# Side-chain replacements in a minibinder against an XRE-family regulator

The target is a DNA-binding transcriptional regulator from Bacillota with an XRE-family helix-turn-helix domain, modelled with this sequence: MSYDYSLIGKRIRQAREERELTQEVVAEMLDVSNAYISKIERGKTAISLERLSQLCVVLEESPEYILSGTNSSTKDYLRHEIVEMLERCSPEKIKLILQIIKPIVDYGENEK

The starting design is a 90-residue minibinder: SNYSPAVRRLLDVVRRLYDAYIDSLGRGEEFSLLTFFLSILEIIAEFDAATPAERAEIDRVLSSPGQAAYQRRAMEEFRRAYEAARRRAQ

The predicted pose of the binder on its target:
Amino acid sequence: MSYDYSLIGKRIRQAREERELTQEVVAEMLDVSNAYISKIERGKTAISLERLSQLCVVLEESPEYILSGTNSSTKDYLRHEIVEMLERCSPEKIKLILQIIKPIVDYGENEK
Amino acid sequence: SNYSPAVRRLLDVVRRLYDAYIDSLGRGEEFSLLTFFLSILEIIAEFDAATPAERAEIDRVLSSPGQAAYQRRAMEEFRRAYEAARRRAQ
Repeated sequence: MSYDYSLIGKRIRQAREERELTQEVVAEMLDVSNAYISKIERGKTAISLERLSQLCVVLEESPEYILSGTNSSTKDYLRHEIVEMLERCSPEKIKLILQIIKPIVDYGENEK
Repeated sequence: SNYSPAVRRLLDVVRRLYDAYIDSLGRGEEFSLLTFFLSILEIIAEFDAATPAERAEIDRVLSSPGQAAYQRRAMEEFRRAYEAARRRAQ
């Protein structure tokens, strides 16, 4: 178990209710089923980082807050999601990512 | 500001990523892995939504001297923040 889906789901529901949005409206905005939103909020399905990011934009909420206070597996969750994302990337996208991160990586190496 | 809206959006994400990295170093804090990964996802999403012409424009801009100058400024600001943090630890 990589993190507490029940806690994450509760925070998503709370954020949605605070914006006075229905599950149906959120589902339409994200082009997903109503059932999917309901399952996420009840902690019955894992949410991908991509979907969490999309939800947070719609709900005007911070992914940092939604993920905060979960178990120690947050780094494993993030590593898994990044590996999955990179495995789907074309060589063109990999080149793009490397160009963008190179200044950060190069600076970090100078610190060691 | 002569860039297409798609290119502008992608470059804004890149700028925010660099600014966040510089800010974390100025505070003496570890750069958030979550913030880093979310920025990369957003960049990928903008790139995936771009047309072939817009993708070529993105490549030109990221390879341009202007972007290199921005990167150099970011690294210089980091160096200053690091030195200031080290002096405070003394």

The site is helical and largely hydrophobic. Binder helix 2 runs from target L49, P63 and L78 across I82 and M85 to K93, L96 and I97, while helices 1, 3 and 4 meet the target between K95 and Y107. All structures and binding changes described here are computed predictions, not experimental observations.

Each design makes one replacement in the working design, the best sequence so far, and is compared with it. Replaced residues always belong to the binder.

## Helix 1 beside target I100

V14I lengthens a helix 1 valine that rests against target I100. The replacement is predicted to be neutral, and the working design keeps valine. Isoleucine still meets I100, but binder L62 loses its contact with that residue, so one contact may be offsetting another.

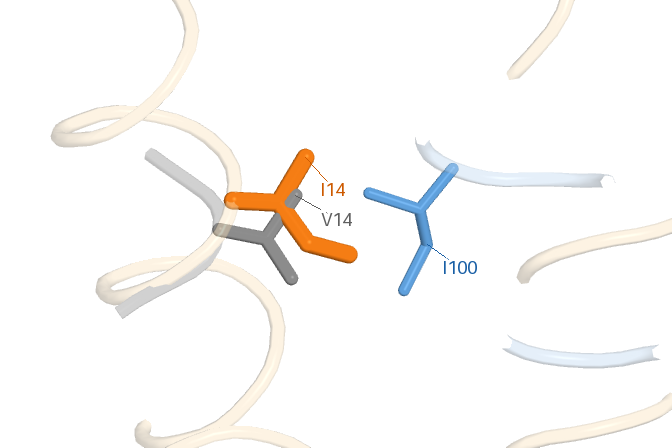
V14I beside target I100, with the old side chain in gray, the new one in orange and the target in blue. Only one of the repeated predictions is pictured each time, with dashes for its possible hydrogen bonds; the text goes by what most predictions agree on, which may be fewer bonds.

## The binding face of helix 2

I44K puts a charge where isoleucine contacts target M85, K93 and I97. Computed binding goes down sharply. The complex has no reliable predicted arrangement, plausibly because lysine is poorly suited to lying among nonpolar side chains and beside another lysine.

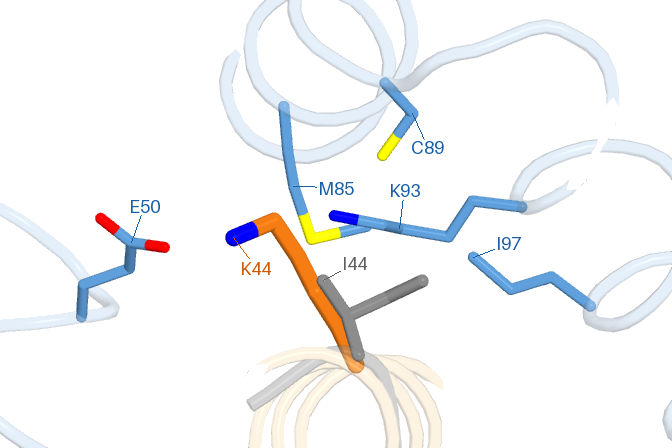
I44K with target E50, M85, C89, K93 and I97.

I44Y offers the same target residues, M85, K93 and I97, an aromatic ring. This too is a large predicted loss, and the binder's placement is uncertain. Together, the two designs suggest that the position needs a compact aliphatic side chain.

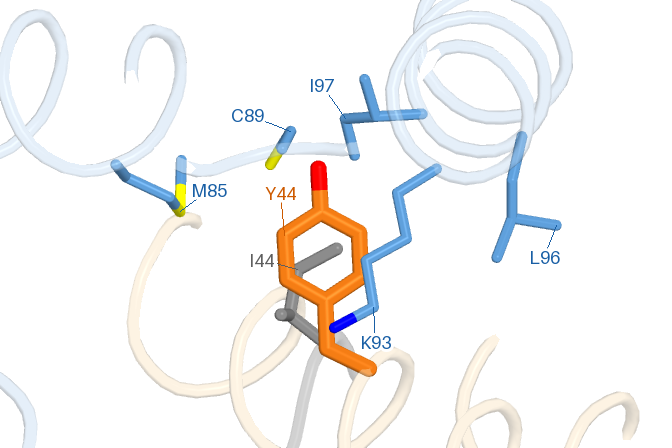
I44Y with target M85, C89, K93, L96 and I97.

F47E exchanges a ring lying against target E92, K93 and L96 for a carboxylate. The design ranks far lower and has no well-defined binding mode. Glutamate probably cannot replace the nonpolar cover that phenylalanine provides, and E92 may repel it.

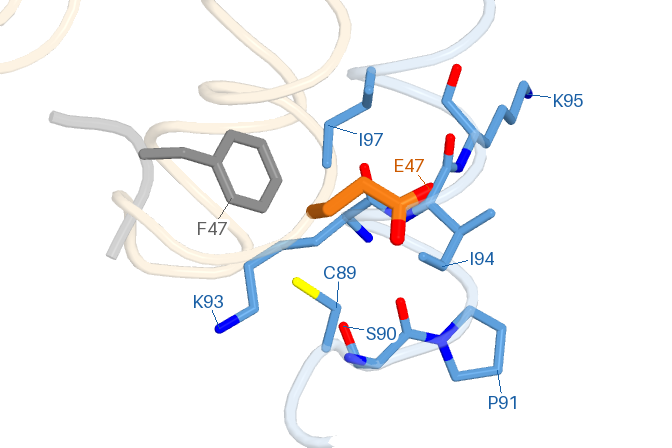
F47E laid onto the earlier design's pose, with nearby target residues including C89, K93, K95 and I97.

F37K replaces a phenylalanine that touches target L49, L78 and I82. The design is predicted to bind worse. No dependable contacts emerge, but the cost of burying a charge among these aliphatic residues is a likely cause.

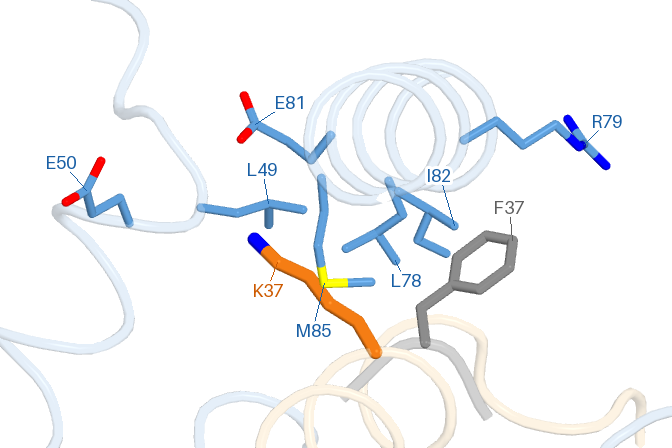
F37K among target residues including L49, L78, E81, I82 and M85.

## Contacts around target I100, L49 and M85

Y18L alters a helix 1 tyrosine that hydrogen-bonds to the backbone of target I100 and leans on I104. The replacement is predicted to be strongly deleterious, leaving the binder without a clear position on the target. Leucine has neither the ring nor the hydroxyl, and either absence could contribute.

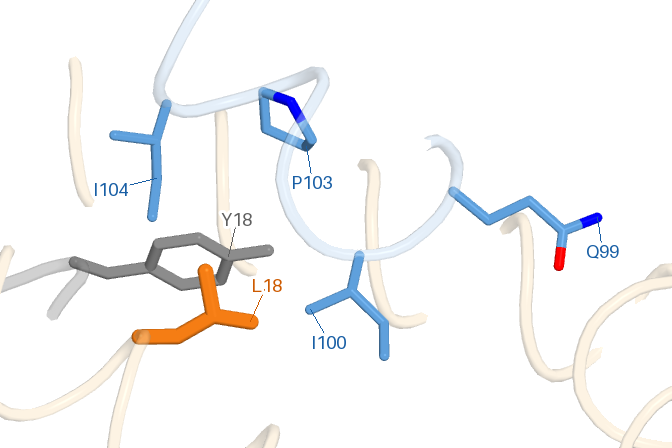
Y18L with target Q99, I100, P103 and I104.

L38Q places an amide where a helix 2 leucine meets target L49 and P63. Computed binding goes down. Glutamine loses L49 and only grazes P63, although binder L33 gains a contact with target K75. A polar side chain appears to be a poor match for this nonpolar patch.

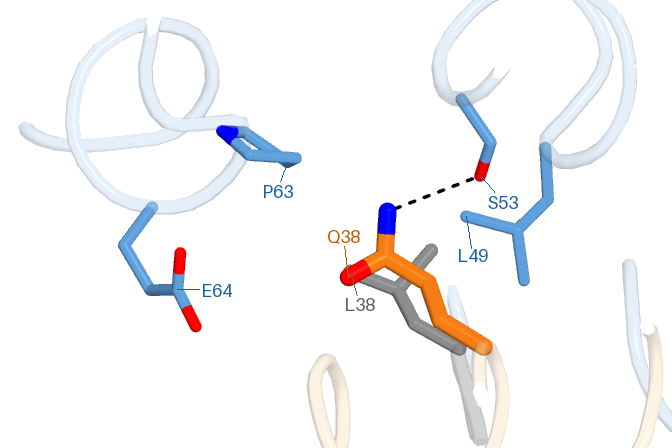
L38Q with target L49, S53, P63 and E64.

I58W enlarges a helix 3 residue that makes only marginal contact with target L96. The result is a large predicted loss, with no trustworthy model of the complex. So slight an original contact does not explain this, though the indole may crowd the interface or the binder's own helices.

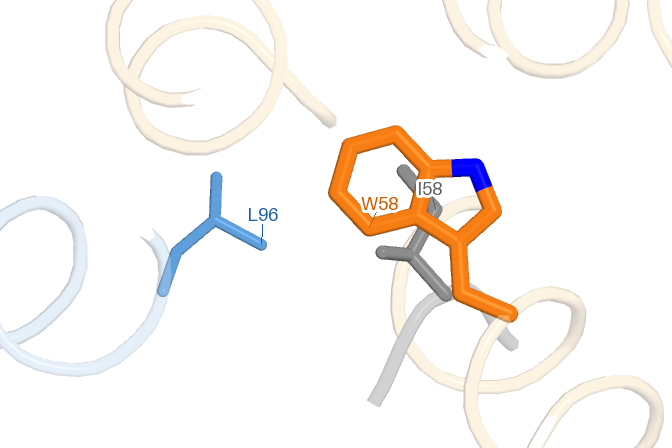
I58W laid onto the earlier design's pose, beside target L96.

I40Y introduces a phenol ring where helix 2 sits against target M85 and I97. This design is predicted to bind much worse, and its docking is unresolved. Tyrosine is probably too long, or too polar at its tip, for the space between these residues.

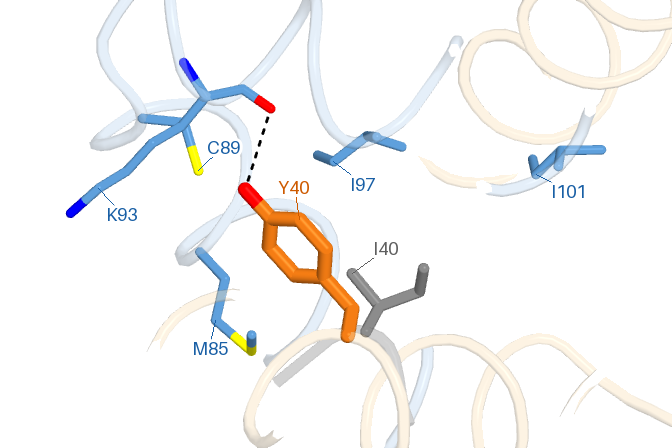
I40Y with target M85, C89, K93, I97 and I101.

## Helix 1 along target I100 and I104

L17M gives a longer, unbranched side chain to a position that just brushes target I100 and I104. The design ranks lower. Methionine makes the same faint contacts, so they offer no explanation, although its greater flexibility may carry a cost.

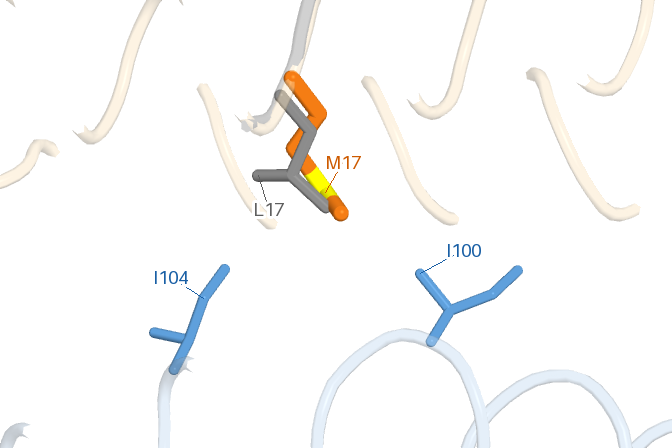
L17M beside target I100 and I104.

Y18V puts a small, branched residue in place of the tyrosine that bonds to the target I100 backbone and touches I104. It is predicted to be deleterious, and the bound geometry is uncertain. Valine cannot make the side-chain hydrogen bond and probably falls short of the surface the ring covers.

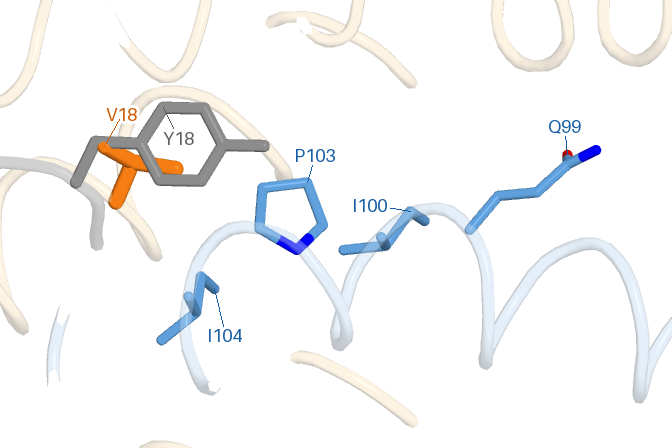
Y18V with target Q99, I100, P103 and I104.

Y18W instead presents a larger aromatic group to target I100 and I104. Computed binding again goes down, with no settled pose. The indole can donate a hydrogen bond, but presumably not from where the tyrosine hydroxyl does. The working design is still the starting sequence.

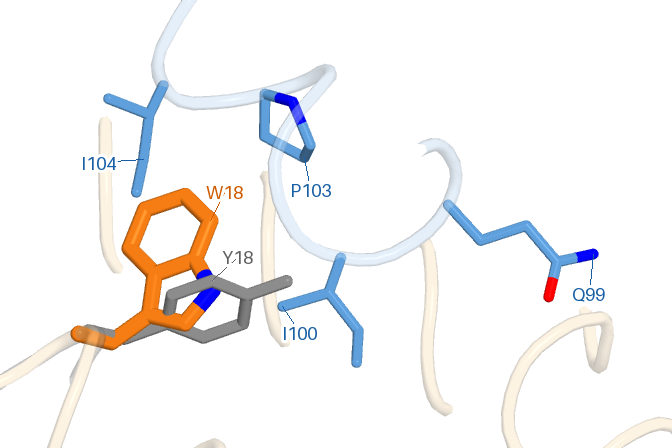
Y18W with target Q99, I100, P103 and I104.

## Helix 2 over target I82 and M85

I40L moves the branch point of the side chain that contacts target M85 and I97. The replacement is predicted to be beneficial and enters the working design. Leucine keeps both partners, while binder L41 loses its contact with target L49. The contacts alone do not account for the gain, which may reflect a better-fitting shape or leucine's stronger preference for helices. Unlike tyrosine, it preserves the original size and polarity.

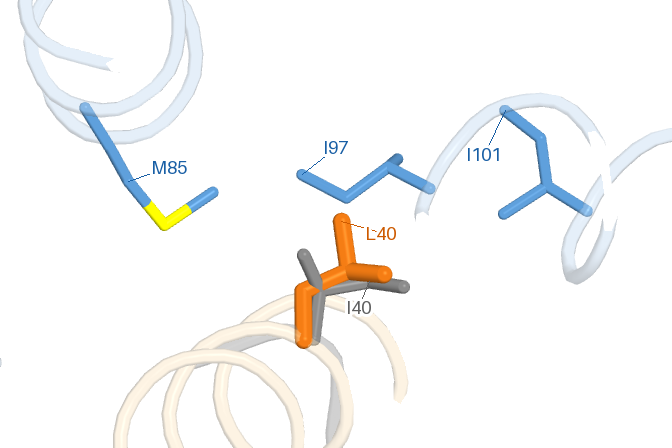
I40L with target M85, I97 and I101.

F37A removes a ring that, in the I40L background, touches target L49, E81, I82 and M85. Computed binding goes up, and the replacement is carried forward. Alanine retains only I82, but binder L41 regains target L49 and binder I44 reaches target C89. A small residue may let helix 2 settle more closely. This suggests that the trouble with F37K lies in the lysine rather than the missing ring.

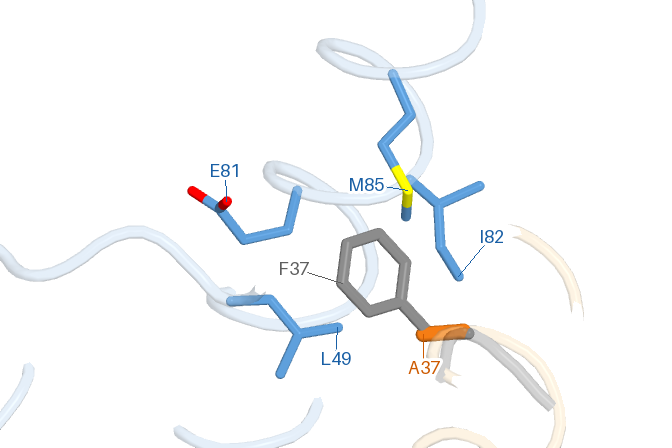
F37A with target L49, E81, I82 and M85.

## Helices 1 and 4 against the target's C-terminal helix

Y82K changes a helix 4 tyrosine that has no consistent contact with the target. The design ranks higher and becomes the working design. Lysine comes just within reach of target Y107 and E111. Attraction to E111 is a plausible contribution, although no salt bridge is modelled.

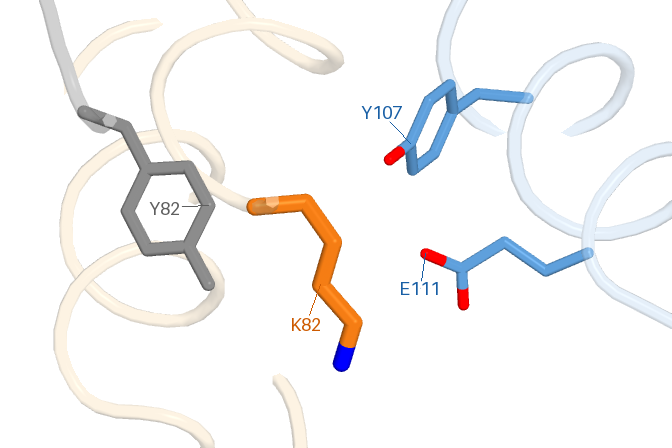
Y82K near target Y107 and E111, with the old binder laid onto the new pose.

V14I is now made in the I40L/F37A/Y82K background, where valine still contacts target I100. This time it gives a predicted gain and is retained. I100 remains the partner, and the loss of the binder L62 contact seen earlier does not recur. The added carbon may fit better in this background, but no single earlier replacement can be credited for the difference.

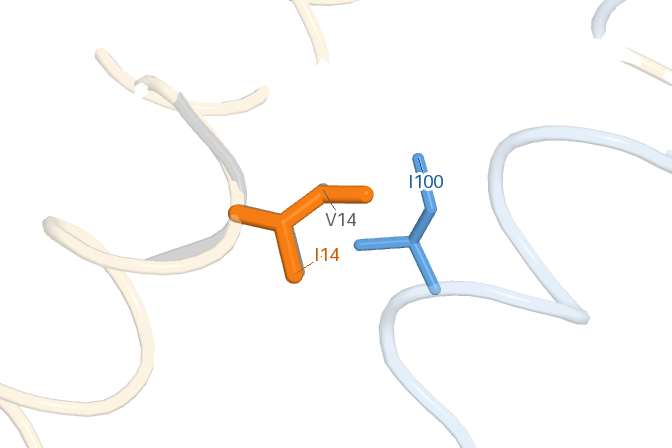
V14I beside target I100.

Y18F removes only the hydroxyl from a tyrosine that now touches target P103 and I104 as well as bonding to the I100 backbone. The predicted loss is large. The ring keeps both nonpolar contacts, but the hydrogen bond disappears. Helix 4 also gives up contacts: binder Q71 loses its bond to the target Q99 backbone, binder M75 leaves target D106, and binder F78 leaves target P103. A new hydrogen bond from binder S63 to target Q99 does not compensate. The hydroxyl thus appears to help align this whole side of the interface, consistent with every other replacement of Y18 ranking lower.

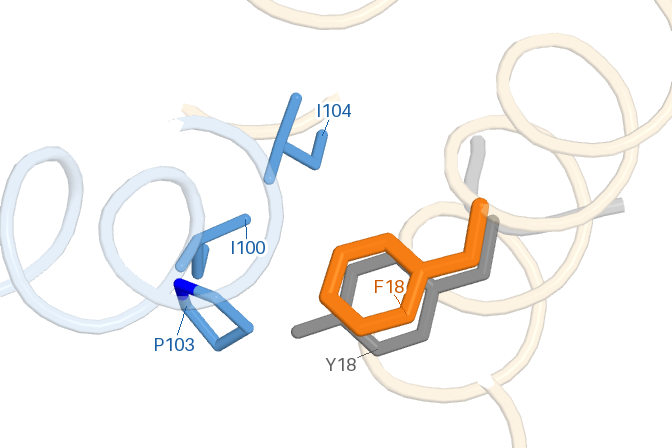
Y18F with target I100, P103 and I104.

F78I substitutes a branched aliphatic residue for a helix 4 ring that spans target P103, I104 and Y107. The design is predicted to bind worse. Isoleucine keeps P103 and Y107 but misses I104. Binder Y21 and L25 also lose target Y107, and binder L40 loses target I97, even as binder K82 gains contact with Y107 and a hydrogen bond to its backbone. The broad ring probably supports the packing of its neighbours as well as its own.

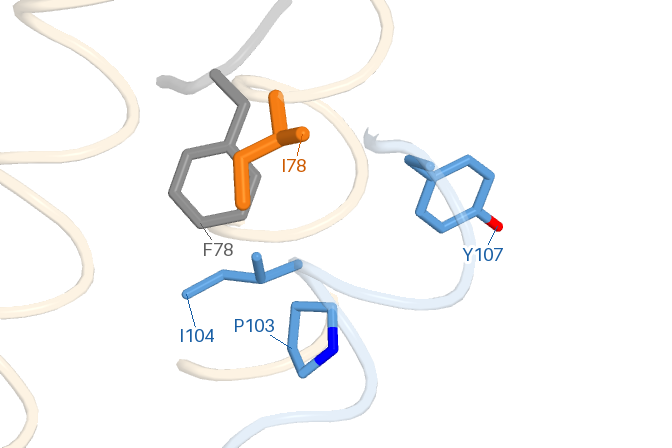
F78I with target P103, I104 and Y107.

## Helix 2 at target L49 and P63

L38H brings an imidazole to the leucine position facing target L49 and P63. The design ranks lower, so leucine stays. Histidine keeps both contacts and adds a hydrogen bond to target S53, while binder R79 picks up target Y107. As with glutamine, the likely cost is a polar group in a nonpolar setting, which the extra bond does not seem to repay.

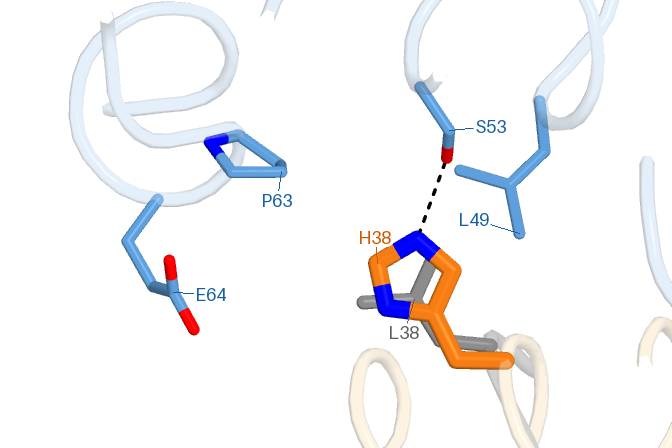
L38H with target L49, S53, P63 and E64.

## The interface as a whole

The best design, V14I/F37A/I40L/Y82K, is predicted to bind far better than the start and has a confidently modelled interface. Its sequence is: SNYSPAVRRLLDVIRRLYDAYIDSLGRGEEFSLLTFALSLLEIIAEFDAATPAERAEIDRVLSSPGQAAYQRRAMEEFRRAKEAARRRAQ

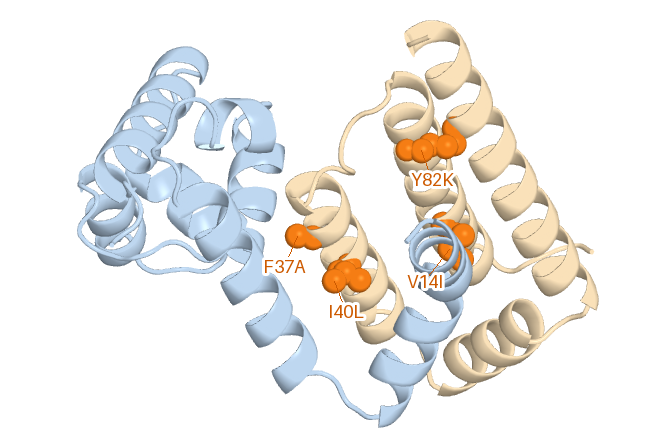
The whole final complex, with the target in pale blue, the binder in pale orange and the side chains that differ from the start as orange spheres.

On helix 2, the predictions favor a nonpolar face with carefully matched side-chain sizes. In the final complex, binder L38 covers target L49 and P63, L40 meets target I82 and I97, and I44 meets target M85, C89 and I97. Medium aliphatic residues suit all three positions. Binder position 37 does best with a small alanine over target I82, whereas F47 supplies a ring across target E92, K93 and L96. Salt bridges from binder E30, D48 and D59 to target K75, K93 and K95, respectively, flank these contacts, though no replacement tests them.

Along the target's C-terminal helix, the predictions favor tyrosine at binder position 18, with its hydroxyl bonded to the target I100 backbone, and phenylalanine at 78 across target P103, I104 and Y107. They also prefer leucine to methionine at binder position 17, lysine to tyrosine at the peripheral position 82, and isoleucine to valine at 14 once the other retained replacements are present.

In the binder, the predictions disfavor lysine at 37 or 44, glutamate at 47, polar side chains at 38, bulky aromatics at 40, 44 or 58, and loss of the Y18 hydroxyl. Overall, they reward a side chain's fit in size and polarity more consistently than the addition of contacts.